Mutating a minibinder against a Brochothrix protein-tyrosine-phosphatase

The target is a protein-tyrosine-phosphatase from Brochothrix.

Target sequence: MTQPNVLFVCLGNICRSTMAEAIFRNETIVRNLNYISDSAGTGDWHIGKEPHSGTREKLIENNISYADIYARQINVKDFDVYDYIIAMDSQNLKDIQALAPSNYIGELHTLLHFSPNTNLVDVPDPYYTWDFQETFNLITDAMPGLFNALQKNSK

Starting minibinder sequence: GEEEEEDEELEELEEELEELMEAFRRIFREYRAARRRDRESGSPESRREFEELNERYRAAKSKLRNVHVAVYRLEKARERREERRRRRQ

Co-folded model of the target and the binder:
């Protein structure tokens, strides 16, 4: 039985994708599961930086650890490692698709693909909206659907 | 020279970025309000208003991202020039 590995991707890898990784990691522990996850950016501007202060504050408020989460850029080698590559928005998805090898057989989706009953496609970038709570809520609401998909494909 | 022209371009783009962020926040608030009204009302008028604001919101987001990426590229170019100078000293 093979556990799928999950990569969360946004533009800078300091706001949305690091928040998603932290929330996902916490849910894995809560659900007594052992999924491997990481996050990355399509850009290279923040490599080595910890999550944005707004992301850190929101995670702390919810007792979610961001230990060992640092920004990096997505690499073609990630397609050999991750079975699910989850974009925070449509543009992130397009950028990932442009990088993906033609023989990649993993799953490429936006995060909100896994949310039931939402008319949104994109997780808003709180760097621009100044609303880290809305971003946190949208990411959290997508987790049950994501975990359901991961568990069906574990077998 | 070339370095001075890039620094002037960076300053202009940084000013534009600030203006675009302010404009984006206004459009985003309108977009969220229209989205809420469409979900609550469901009328053809509320649907059309939401679709029009969604178009403006997506355009503003795209322009903001493009200018922000340009700012980052010039900042990185400046950092690399400064690092090369320090190594030669």
């Amino acid at each position: 039985m093979t556990q799928p590995n999950v990569l969360f991707v946004c533009l800078g890898n300091i706001c949305r994708s690091t928040m998603a990784e932290a929330i996902f990691r916490n849910e894995t522990i809560v659900r007594n599961l052992n999924y491997i996850s990481d996050s990355a950016g399509t850009g290279d501007w923040h490599i080595g930086k910890e999550p944005h202060s707004g992301t850190r504050e929101k995670l702390i408020e919810n007792n979610i650890s961001y230990a060992d989460i640092y920004a990096r850029q997505i690499n073609v080698k990630d397609f050999d490692v991750y079975d699910y590559i989850i974009a925070m928005d449509s543009q992130n998805l397009k950028d990932i698709q442009a990088l993906a090898p033609s023989n990649y057989i993993g799953e490429l989706h936006t995060l909100l693909h896994f949310s039931p009953n939402t008319n949104l496609v994109d997780v808003p970038d709180p760097y621009y909206t100044w609303d880290f709570q809305e971003t946190f809520n949208l990411i959290t609401d997508a987790m049950p659907g994501l975990f359901n998909a991961l568990q069906k494909n574990s077998k | 020279g070339e370095e001075e022209e890039e620094d002037e371009e960076l300053e202009e783009l940084e000013e534009e970025l600030e203006e675009l962020m302010e404009a984006f926040r206004r459009i985003f608030r309108e977009y969220r309000a229209a989205r809420r009204r469409d979900r609550e009302s469901g009328s053809p008028e509320s649907r059309r208003e939401f679709e029009e604001l969604n178009e403006r919101y997506r355009a503003a987001k795209s322009k903001l991202r493009n200018v922000h990426v340009a700012v980052y590229r010039l900042e990185k170019a400046r950092e690399r020039r400064e690092e090369r100078r320090r190594r030669r000293q």

All structures and effects described here come from computation, not from experiment.

For the binder carrying Y72L, association with the target is predicted to be favored over the starting design. Tyr72, on the binder's second helix, rests against the target's Trp45 and His46 and hydrogen bonds to the histidine. Leucine keeps only the contact with Trp45, which suggests that a smaller, aliphatic side chain suits this loop and that the hydrogen bond is dispensable. The Y72L variant becomes the working design.

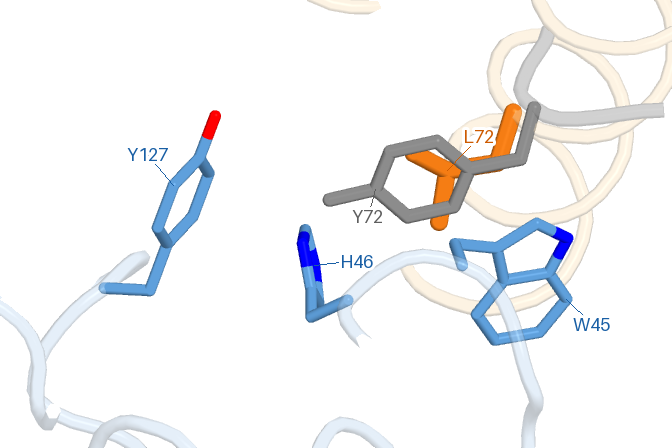
Y72L beside the target's Trp45, His46 and Tyr127, with the old side chain in gray, the new one in orange and target residues in blue. Here and below, any dashes link polar atoms that lie close in one sampled model; only those that persist from model to model count as bonds in the text.

Variant F28Y shows a predicted gain in affinity over the working design. On the binder's first helix, Phe28 touches the target's Pro124 and Thr129, whereas tyrosine retains only Thr129. Elsewhere, binder Arg35 gains a hydrogen bond to target Thr118. A hydroxyl may suit the acidic surface nearby, but the contacts do not clearly explain the gain. F28Y is carried forward.

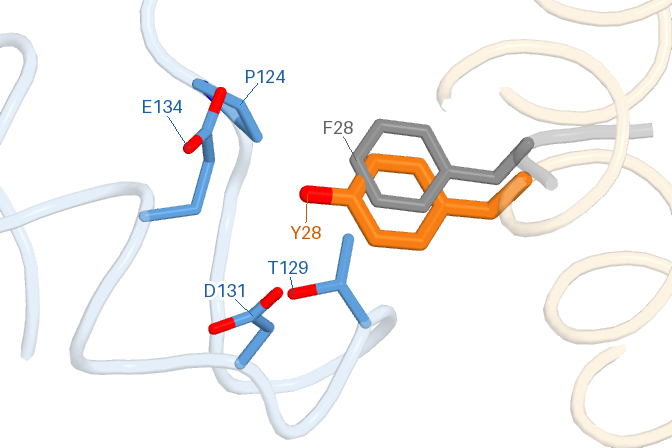
F28Y with the target's Pro124, Thr129, Asp131 and Glu134.

If H68N is introduced, the computed verdict for binding is severe impairment. His68, on the binder's second helix, lies against the target's Tyr127 and Tyr128 and hydrogen bonds to the latter. Asparagine preserves the interactions with Tyr128 but loses Tyr127, so the broader surface of the ring probably matters. A new hydrogen bond from binder Tyr28 to target Glu134 does not compensate, and His68 stays.

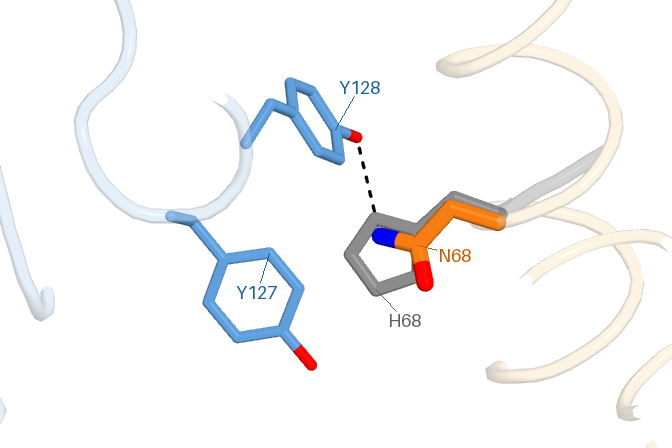
H68N with the target's Tyr127 and Tyr128.

If the binder is given F24L, it is expected to bind the target far worse. Phe24, on its first helix, spans the target's Tyr128 and Thr129, while leucine here reaches only Tyr128. Losing Thr129 is a plausible cause, and binder Tyr28 again bonds to target Glu134 without rescuing the design. The mutation is dropped.

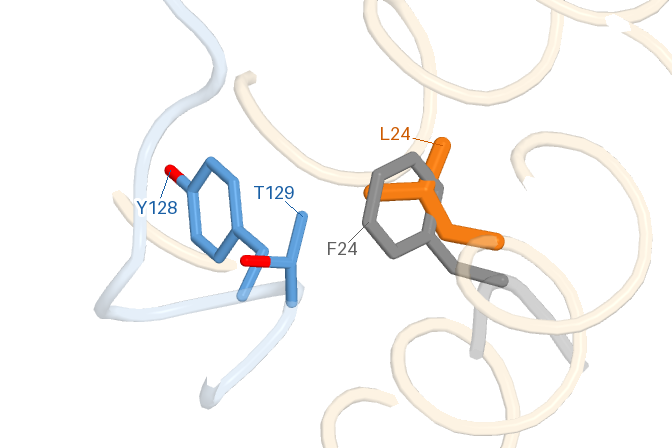
F24L with the target's Tyr128 and Thr129.

The K61I mutation leaves predicted affinity about where it was. The binder's second helix trades a salt bridge between Lys61 and target Asp122 for nonpolar contact with target Tyr128. Other binder residues adjust: Tyr28 hydrogen bonds to target Asp131, Arg65 switches its salt bridge from target Asp95 to Asp89, and Arg25 loses its hydrogen bond to the backbone of target Tyr128. These changes may roughly cancel, and the working design is unchanged.

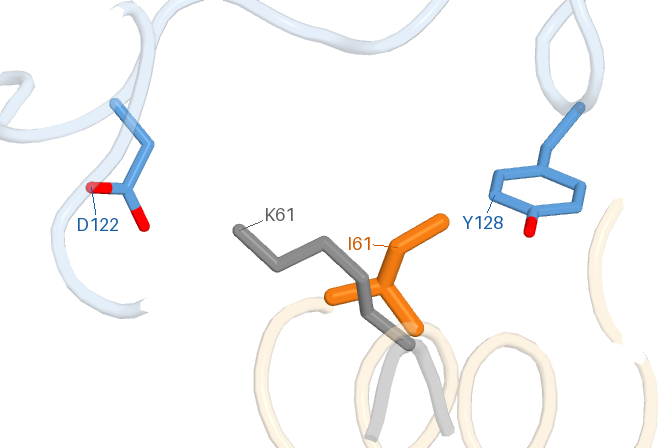
K61I with the target's Asp122 and Tyr128.

For the binder carrying R65K, modelled association is strongly disfavored relative to the working design. Arg65, on the second helix, lies along the target's Leu11 and Gln91 and pairs with its Asp95. Lysine instead meets the target's Asp89 and Tyr128, bringing its positive charge close to target Arg16. The binder's Arg35 and Phe50 also lose their links to target Thr118 and Asn119, respectively. Positive charge alone seems unable to replace arginine's reach and flat guanidinium group, so Arg65 is retained.

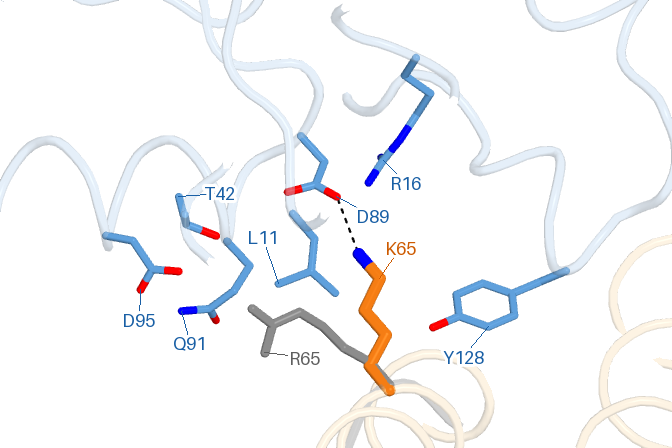
R65K among the target's Leu11, Arg16, Asp89, Gln91, Asp95 and Tyr128.

Variant R65D shows a large loss in predicted affinity. The short aspartate hydrogen bonds to target Tyr128 but gives up arginine's contacts and sits near the target's Asp89 and Asp125, where repulsion is likely. The salt bridge from binder Lys61 to target Asp122 disappears as well. Together with the lysine result, this points to a site sensitive to both shape and charge placement. R65D is set aside.

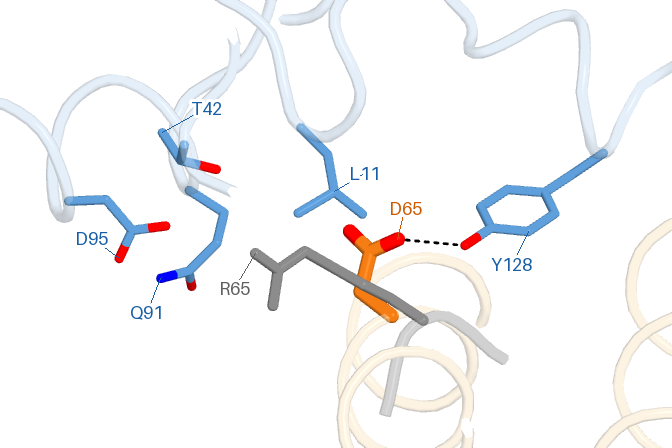
R65D among the target's Leu11, Thr42, Gln91, Asp95 and Tyr128.

If L72M is introduced, the prediction for binding is essentially no change. Methionine leans on target Trp45 as leucine does, and binder Val69 picks up a contact with target Leu11. Either nonaromatic, hydrophobic side chain appears adequate beside the tryptophan. The working design keeps Leu72.

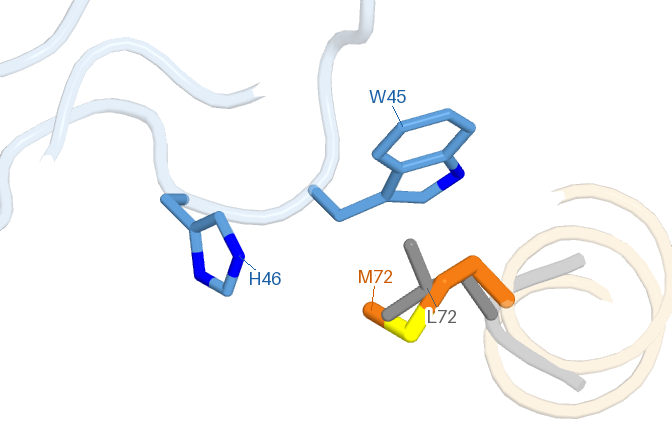
L72M with the target's Trp45 and His46.

Given E22K, the binder is expected to bind the target no differently. Position 22 on its first helix makes no lasting contact with the target as either glutamate or lysine, which probably explains why even a charge reversal is tolerated. The mutation is not kept.

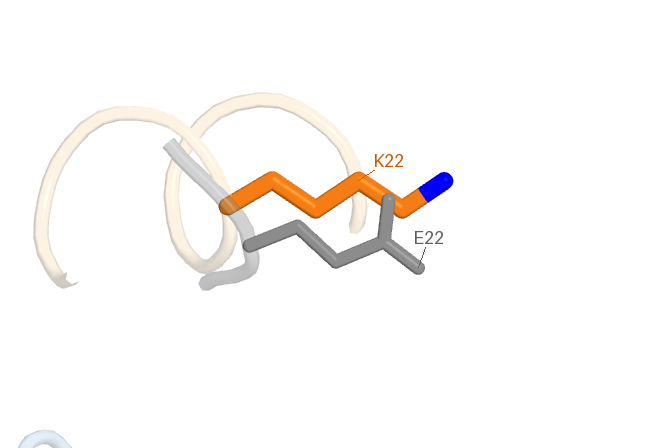
E22K, with no target residue near enough to be drawn.

The H68L mutation sharply compromises predicted affinity. Leucine still touches the target's Tyr127 and Tyr128, but its side chain cannot hydrogen bond. This complements the asparagine design, which keeps the bond and loses Tyr127. The likely lesson is that histidine is favored because it supplies packing and a polar bond together, and it remains in the working design.

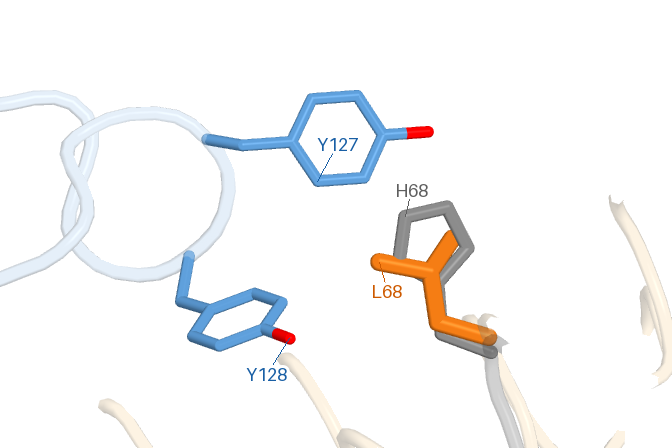
H68L with the target's Tyr127 and Tyr128.

For the binder carrying A23E, computed association is on par with the working design. Although position 23 neighbors Phe24 on the binder's first helix, neither alanine nor glutamate engages the target consistently. Successive residues in a helix point in different directions, so a neighbor of an interface residue can matter little. Ala23 stays.

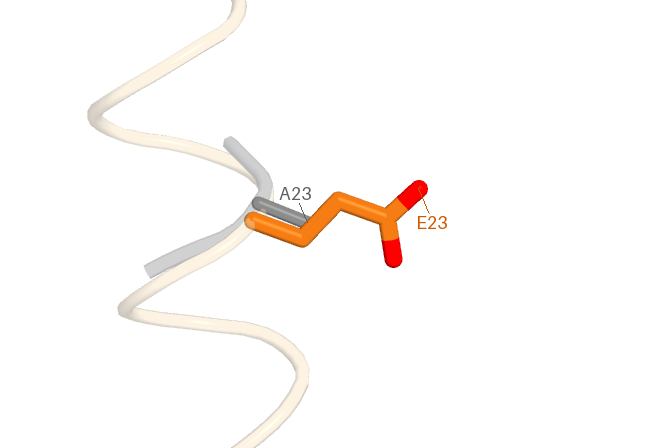
A23E, with no target residue within drawing distance.

Variant R73D brings a gain in modelled affinity. Arg73, on the binder's second helix, only grazes target Trp45, whereas aspartate forms a hydrogen bond with it. A carboxylate can accept a bond from the tryptophan's indole NH, which arginine's side chain cannot do, and this may account for the improvement. R73D joins Y72L and F28Y in the working design.

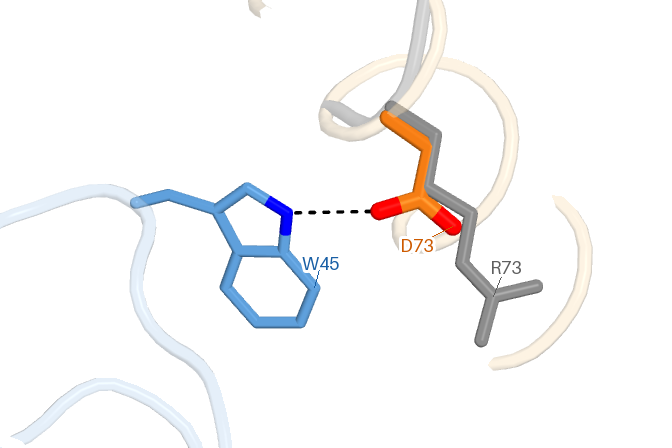
R73D with the target's Trp45.

If K61N is introduced, the predicted verdict for binding is improvement. Asparagine gives up the salt bridge to target Asp122 and only brushes target Tyr128. Meanwhile, binder Tyr28 settles against target Asp131 with a hydrogen bond, and binder Arg58 gains one to target Ser90. The benefit therefore looks indirect. The Tyr28 contacts also appear with the neutral K61I, so the Arg58 bond may be the difference, although that earlier design also lacks R73D. K61N is carried forward.

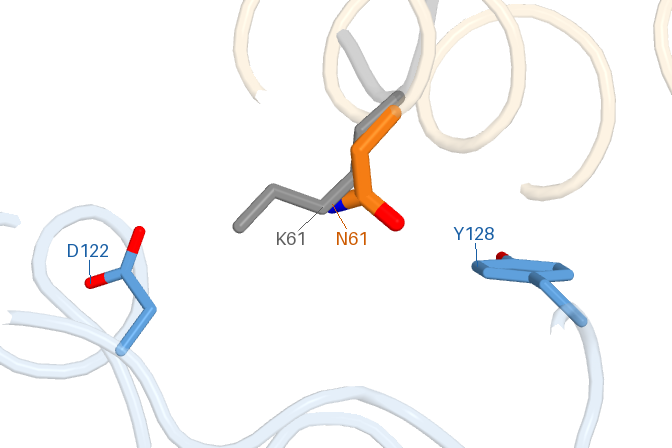
K61N with the target's Asp122 and Tyr128.

If this updated binder is given F24L, it is predicted to bind about as well as the working design. This time leucine reaches both Tyr128 and Thr129 of the target, while the binder's Arg25 adds contact with target Thr129 and its Tyr28 with target Pro124. Keeping Thr129 covered may be why a mutation that is so costly before R73D/K61N is tolerated afterward. With no gain on offer, Phe24 stays.

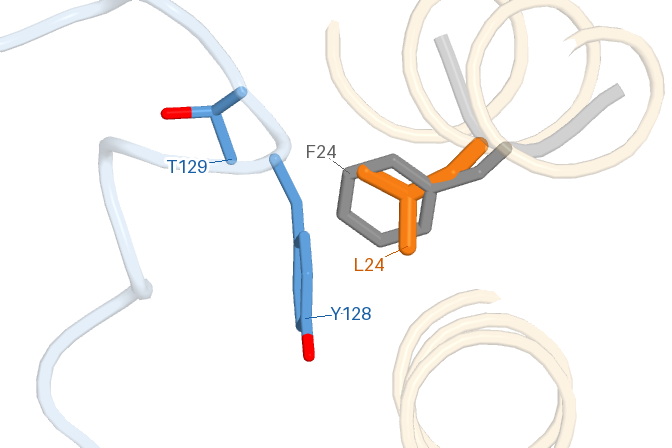
F24L beside the target's Tyr128 and Thr129.

The R39L mutation has no appreciable effect on predicted affinity. Neither arginine nor leucine at this position on the binder's first helix holds a contact with the target, so the added hydrophobic surface presumably has nothing to cover. Arg39 is retained.

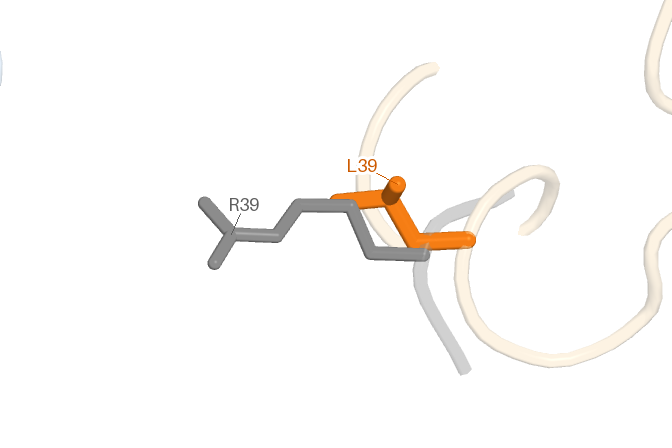
R39L, with no target residue close enough to show.

For the binder carrying L72F, association is predicted to be disfavored relative to the working design. Phenylalanine touches target His46 as well as Trp45, much as the original tyrosine does. However, binder Asp73 now sits near the like-charged target Asp44, and binder Arg65 leaves target Tyr128 while forming a salt bridge with Asp95. Both aromatic residues fare worse than leucine, suggesting that a rigid ring fits this site less well despite touching more of it. Leu72 stays.

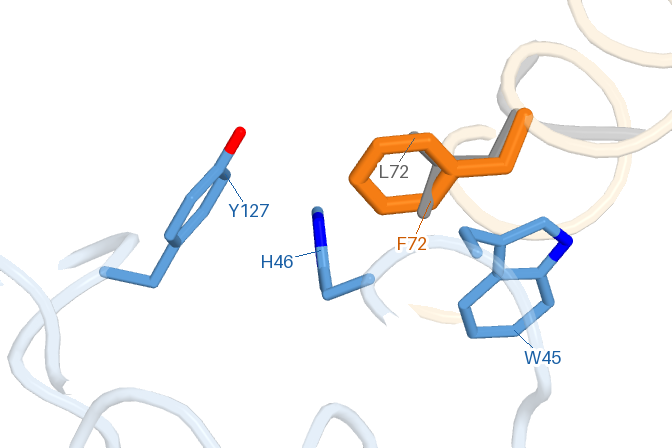
L72F with the target's Trp45, His46 and Tyr127.

The best design overall is F28Y/K61N/Y72L/R73D. It is predicted to bind far better than the starting design, and its interface is modelled with confidence.

Final sequence: GEEEEEDEELEELEEELEELMEAFRRIYREYRAARRRDRESGSPESRREFEELNERYRAANSKLRNVHVAVLDLEKARERREERRRRRQ

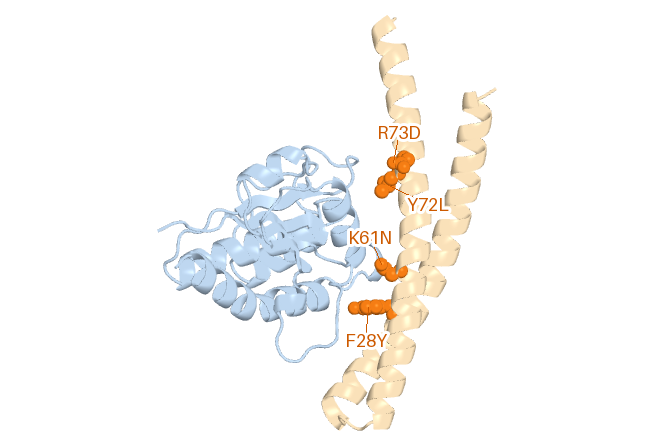
The whole final complex, with the target in pale blue, the binder in pale orange and the side chains that differ from the start as orange spheres.

The predictions favor a binder that surrounds the target's Tyr127, Tyr128 and Thr129. The binder's Met21, Phe24, Leu64, Arg65 and His68 gather around Tyr128, and its Arg25 bonds to that residue's backbone. Histidine is preferred at binder position 68, apparently for combining packing with a hydrogen bond, and arginine at 65, where it also reaches the target's Leu11 and Gln91. Position 24 seems to need a hydrophobic side chain that reaches target Thr129, which phenylalanine does more dependably than leucine.

Around target Trp45, the predictions favor leucine or methionine at binder position 72, alongside Val69, and a hydrogen bond acceptor such as aspartate at 73. They also prefer tyrosine at 28, near target Asp131, and the small, neutral asparagine at 61. Salt bridges complete the modelled interface, though no mutation tests them directly: binder Arg32 and Arg35 with target Glu134, Arg32 also with target Asp131, binder Arg58 with target Asp122, and binder Lys76 with target Asp44.

The predictions argue against lysine or aspartate at binder position 65, asparagine or leucine at 68, and aromatic rings at 72. They show no benefit from the mutations at 22, 23 and 39, which make no sustained contact with the target.